The target is a DUF4398 domain-containing protein from Pseudomonadaceae: MGCTSADPAPTAQMELSEQALAQAQTIVGDTPSVLLEAAVHKLVLAREKMAQRDFRAARMLAEQAELDARLAEVRVINEKQGLAITQLNRQIKSVRRELESLQ

The starting binder is a nanobody: QVQLVETGGGSVQAGDSLTLSCAASERIDSLAIIGWYRQVPGKEREPVAALLVKGGSPNYADSVEGRFTISRDNAKNTMYLRMSSLKPEDTAVYYCAALGPTSPGSAVRYWGQGTQVTVSS

Numbering runs sequentially along each chain, not by an antibody scheme. All structures and binding effects here are computed, not measured.

The nanobody sits against a largely helical surface. In CDR1, A32 and I33 touch target A22 and L21. In CDR2, L52 rests on target Q25, L36 and V40, K54 pairs with target D30, and N59 hydrogen-bonds to target H41. CDR3 reaches target E18, Q19, A22 and Q23. Framework Y37, E44 and P47 cover the target's V44 to R53 region.

Each variant is built from and compared with the incumbent, the best design so far.

## T102→Q/A107→G

Is T102→Q/A107→G predicted to bind more strongly? No, far more weakly. These CDR3 residues touch target Q23 and Q19 in the incumbent, but the variant finds no reliable pose. Lengthening one side chain or deleting the other could be responsible.

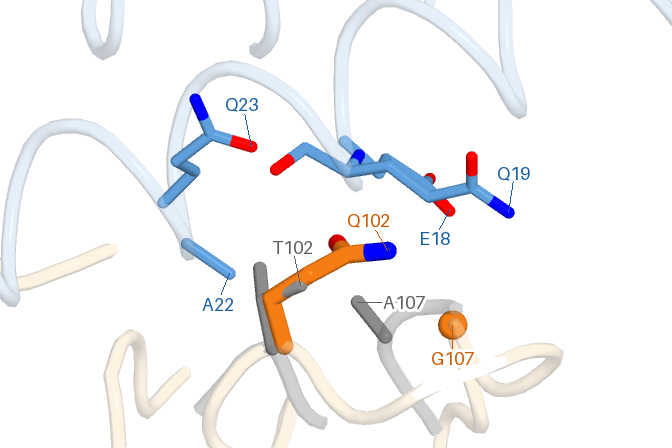
T102→Q/A107→G near target Q19 and Q23, with old side chains gray, new ones orange and target residues blue. In every panel, a dashed line is a polar contact in that particular model; a bond that most other predictions lack is treated as absent in the text.

## G56→Y

Assume G56→Y is introduced in CDR2. Is binding predicted to drop? No, it is predicted to rise. Glycine only grazes target E37, whereas tyrosine lies against target P32 and makes a backbone hydrogen bond to E37. Binder K54 also packs against target D30. The loop seems better anchored, and this variant becomes the incumbent.

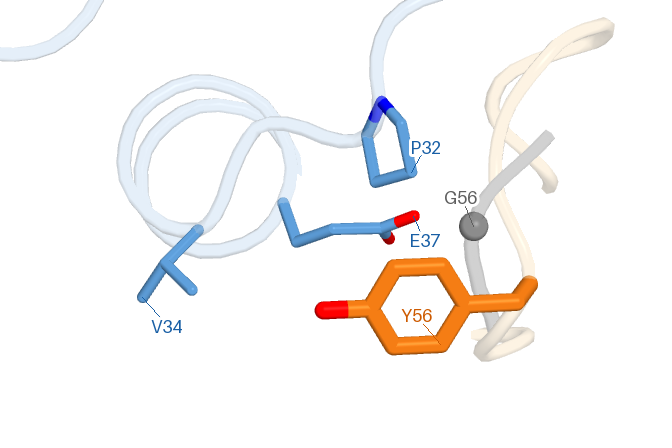
G56→Y beside target P32, V34 and E37.

## L52→Y/G55→L

After L52→Y/G55→L, does predicted binding go down? Yes, sharply, and no dependable pose emerges. Binder L52 normally fits against target Q25, L36 and V40, while G55 skims target E37. Either larger side chain might crowd CDR2.

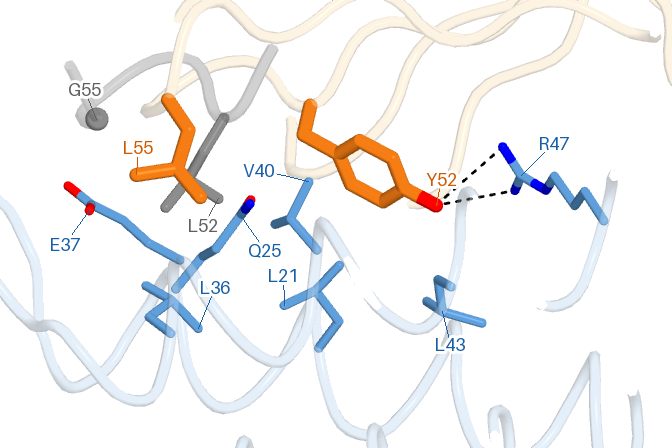
L52→Y/G55→L near target Q25, L36, E37 and V40.

## G55→R/Y56→D/R109→K

Is G55→R/Y56→D/R109→K likely to make the binder stickier? No, it is predicted to be far less sticky, with no convincing pose. Aspartate replaces the ring on target P32 and may repel target E37. However, G55 also gains bulk, and lysine alters CDR3's salt-bridge partner for target E18, so the cause is unresolved.

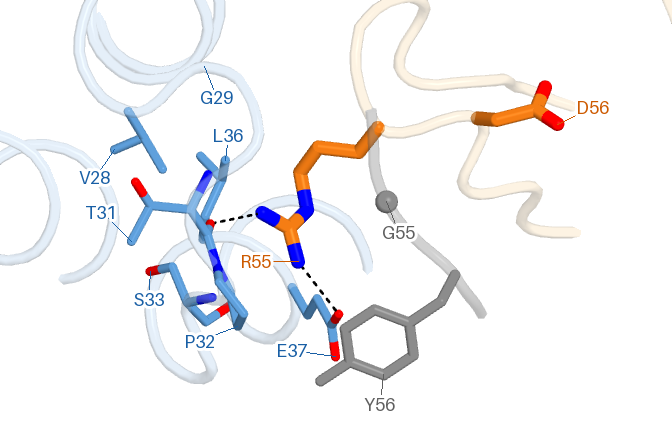
G55→R/Y56→D near target P32, L36 and E37.

## I33→K

Is I33→K predicted to strengthen binding? No, it appears to weaken it greatly. Isoleucine in CDR1 contacts target L21, and the lysine variant cannot be placed confidently. Burying a charge against this hydrophobic patch is probably costly.

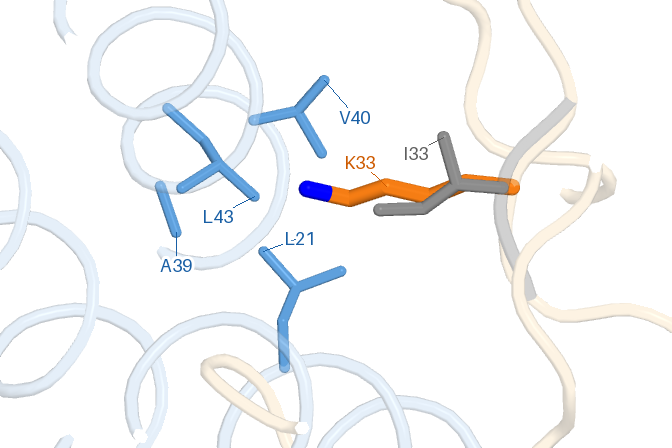
I33→K laid onto the incumbent's pose, near target L21 and V40.

## S106→G/R109→Y

Suppose CDR3 receives S106→G/R109→Y. Is binding predicted to drop? No, it improves in the model. Position 106 just brushes target Q19 either way. Tyrosine gives up arginine's salt bridge with target E18 and packs against it instead, removing a positive charge near target R47. That relief may help, though neither substitution is tested alone.

Binder N59 loses contact with target V40, and binder D62 loses its backbone hydrogen bond to target E48. Both substitutions carry forward.

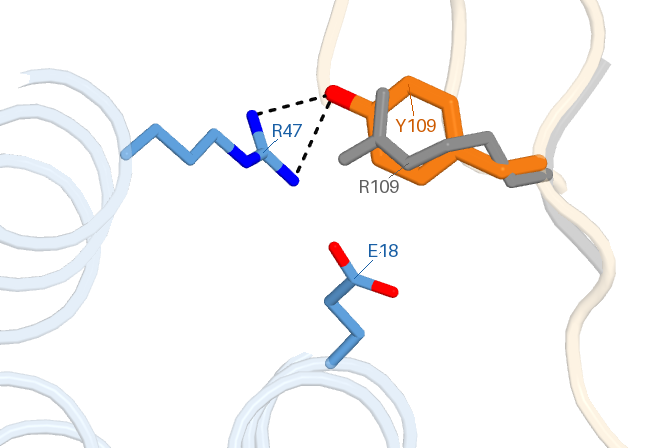
R109→Y beside target E18 and R47.

## L52→Y/Y56→L/Y109→R

With L52→Y/Y56→L/Y109→R, does predicted binding fall? Yes, steeply, leaving no trustworthy pose. The substitutions disturb three contacts: L52 with target L36 and V40, Y56 with target E37, and Y109 with target E18. Both variants carrying Y52 fare poorly, but neither isolates it.

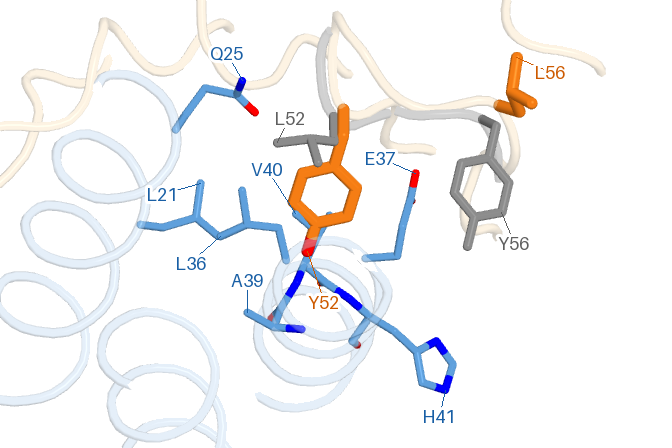
L52→Y/Y56→L laid onto the incumbent's pose, near target L36, E37 and V40.

## T102→L

Is T102→L likely to make the binder stickier? No, much less sticky by prediction, and its placement becomes uncertain. In this incumbent, T102 hydrogen-bonds to the backbone of target A22 and Q23. Leucine is larger and lacks the hydroxyl, so a small polar residue seems to suit this spot.

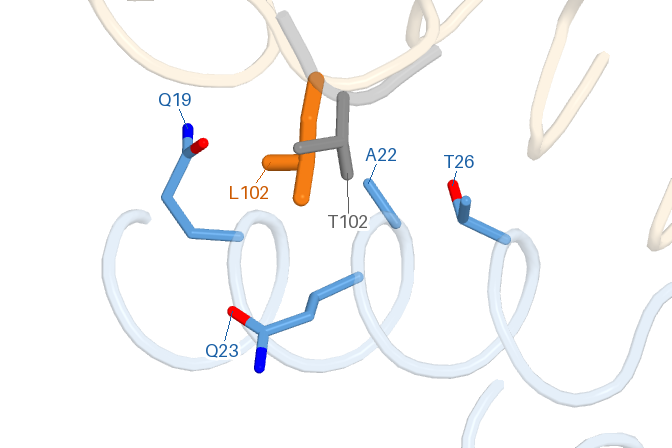
T102→L near target A22, Q23 and T26.

## Y109→F

Is Y109→F predicted to bind more strongly? No, much more weakly. Phenylalanine keeps the contact with target E18 and adds one with target R47, while binder Y56 stops packing against target E37. These contacts hardly explain so large a loss, but the missing hydroxyl may matter between two charged residues.

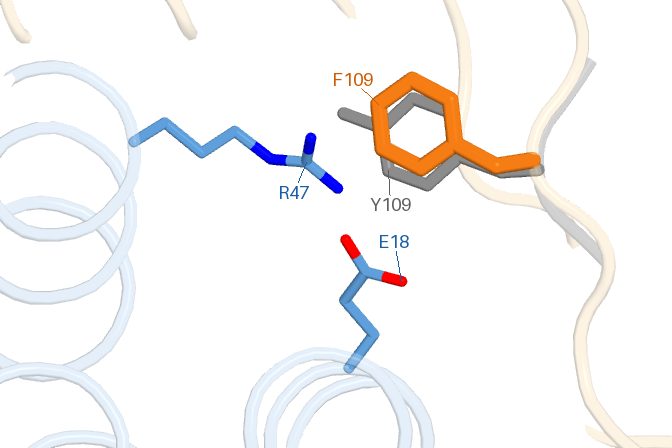
Y109→F beside target E18 and R47.

## Y56→P

Assume Y56→P is introduced. Is binding predicted to drop? Yes, heavily. Proline still touches target E37 but loses the backbone hydrogen bond, plausibly because it has no amide hydrogen to donate. Binder K54 also shifts its packing from target D30 to G29.

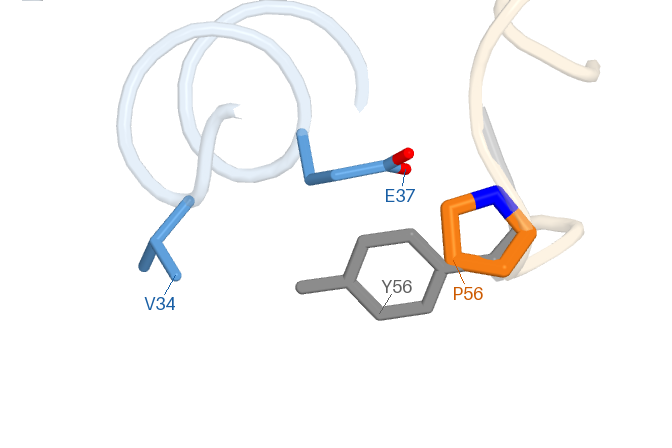
Y56→P beside target V34 and E37.

## A32→L/I33→T/Y56→S

After A32→L/I33→T/Y56→S, does predicted binding go down? No, it goes up, giving a new incumbent. Leucine covers target A22 as well as the Q25 that alanine touches. Threonine keeps target V40 but releases L21. Serine gives up packing on target E37 yet retains the backbone hydrogen bond, and binder S57 adds another.

Binder A107 trades a backbone hydrogen bond to target Q19 for packing on E18, and binder K54 stops packing against target D30. Fuller CDR1 coverage or better CDR2 bonding could explain the gain.

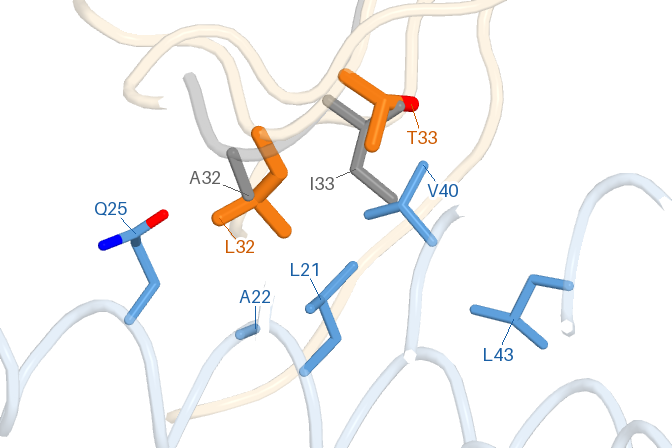
A32→L/I33→T near target L21, A22, Q25 and V40.

## A50→P/L52→V/N59→Q

Is A50→P/L52→V/N59→Q likely to make the binder stickier? No, predicted binding is far poorer, without a settled pose. Proline constrains the backbone near target V44, valine shortens the side chain on target L36, E37 and V40, and glutamine lengthens the hydrogen-bond partner of target H41. Any of these could upset CDR2.

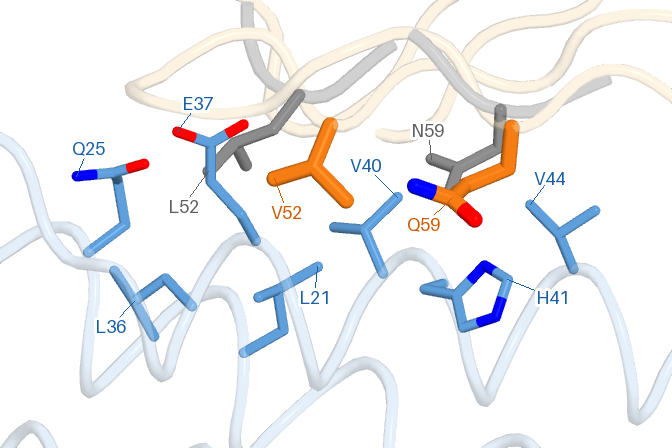
L52→V/N59→Q laid onto the incumbent's pose, near target L36, V40 and H41.

## L99→A

Is L99→A predicted to tighten binding? No, it appears to loosen it greatly, and no reliable pose remains. This CDR3 leucine lies against target E18. Alanine probably leaves a gap there or removes support for the loop.

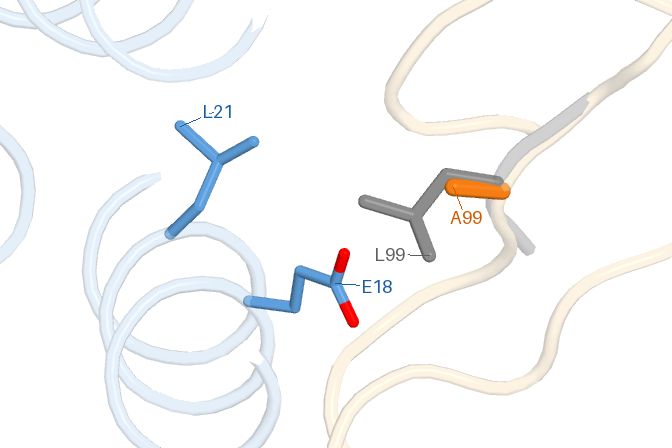
L99→A laid onto the incumbent's pose, near target E18 and L21.

## L32→E/G105→K/A107→G

Suppose L32→E/G105→K/A107→G is made. Is binding predicted to drop? Yes, by a wide margin, with no credible pose. Glutamate puts charge where leucine covers target A22 and Q25, lysine adds bulk near target Q19 and A22, and glycine removes the methyl group on target E18. Their effects cannot be separated.

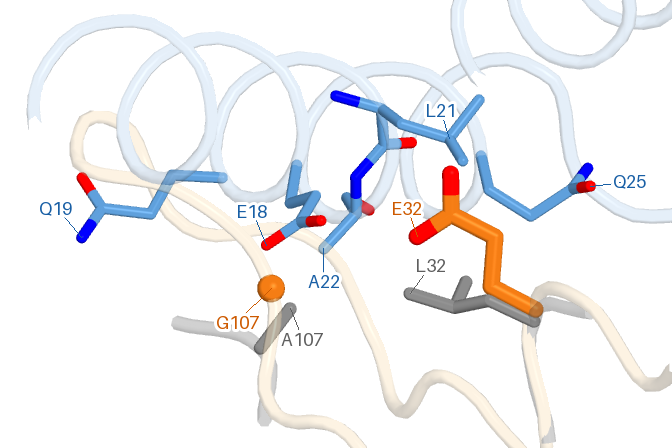
L32→E/A107→G laid onto the incumbent's pose, near target E18, A22 and Q25.

## L32→V/P101→L/Y109→R

With L32→V/P101→L/Y109→R, does predicted binding fall? Yes, markedly, and the pose is unresolved. Valine has less reach toward target A22 and Q25. P101 makes no lasting target contact but may shape CDR3. Y109 now packs against target E18 and R47 and hydrogen-bonds to R47, which arginine could repel. None is singled out.

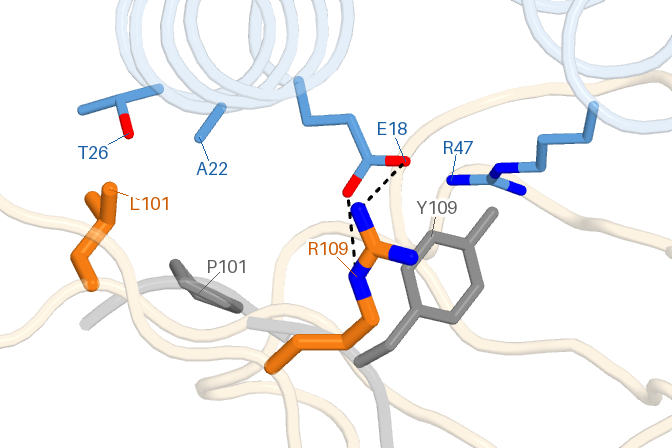
P101→L/Y109→R near target E18, A22, T26 and R47.

## T33→I

Is T33→I likely to make the binder stickier? No, predicted binding is about level, so threonine stays. Isoleucine keeps target V40 and regains L21, while binder A107 returns from target E18 to its backbone hydrogen bond with Q19. This suggests the earlier triple substitution owes its gain to position 32, position 56 or both.

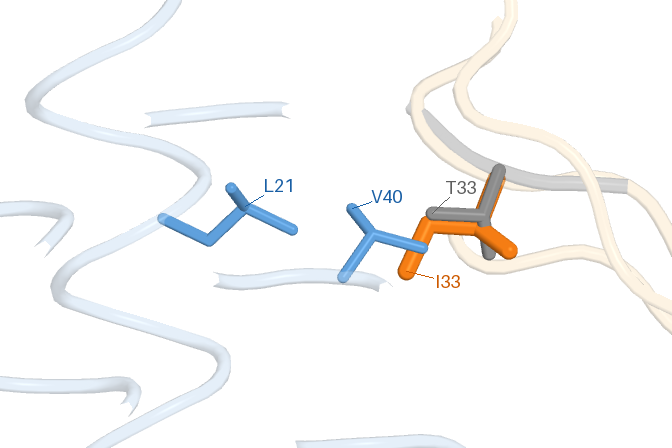
T33→I beside target L21 and V40.

## K54→N/G55→A

Is K54→N/G55→A predicted to bind more strongly? No, far more weakly, with no secure pose. Binder K54 rests on target Q25 and forms a salt bridge with target D30, which neutral asparagine cannot make. Alanine may also restrict the loop beside target E37, so either substitution could be responsible.

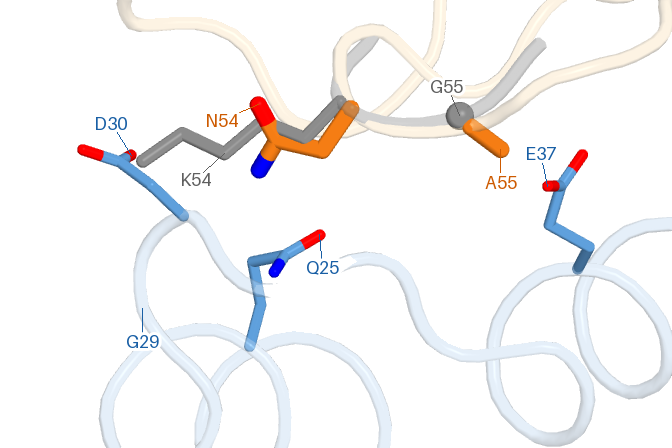
K54→N/G55→A laid onto the incumbent's pose, near target Q25, D30 and E37.

## The resulting design

The best design carries A32→L/I33→T/G56→S/S106→G/R109→Y. It is predicted to bind far better than the start, with a confidently modelled interface.

Its sequence is: QVQLVETGGGSVQAGDSLTLSCAASERIDSLLTIGWYRQVPGKEREPVAALLVKGSSPNYADSVEGRFTISRDNAKNTMYLRMSSLKPEDTAVYYCAALGPTSPGGAVYYWGQGTQVTVSS

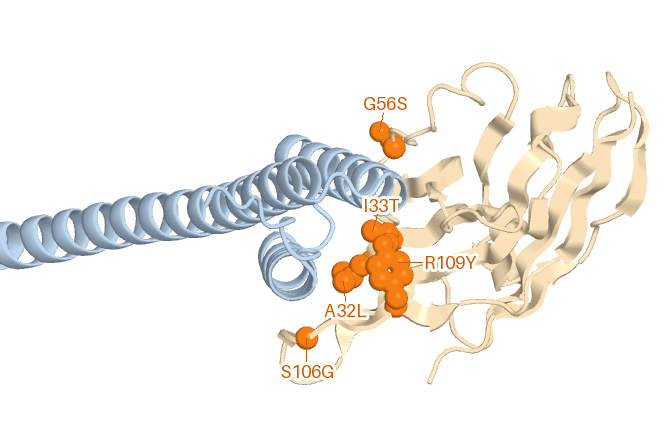
The final complex, with the target pale blue, the binder pale orange and side chains that differ from the start as orange spheres.

## What this target wants

The predictions favor uncharged CDR1 contacts: leucine at binder position 32 over target A22 and Q25, and threonine or isoleucine at 33 on target V40. In CDR3, they favor L99 against target E18, a small polar T102, and tyrosine at 109 spanning target E18 and R47.

In CDR2, they favor a position 56 that allows backbone hydrogen bonding to target E37, as serine and tyrosine do. L52 on target L36 and V40, K54 paired with target D30, G55, and N59 bonded to target H41 seem worth keeping, though each is changed only in combination. Framework Y37 and P47 meet target R47, and framework E44 pairs with target R53, but these positions go untested.

The clearest predicted penalties come from lysine at binder position 33, proline at 56, alanine at 99, leucine at 102 and phenylalanine at 109.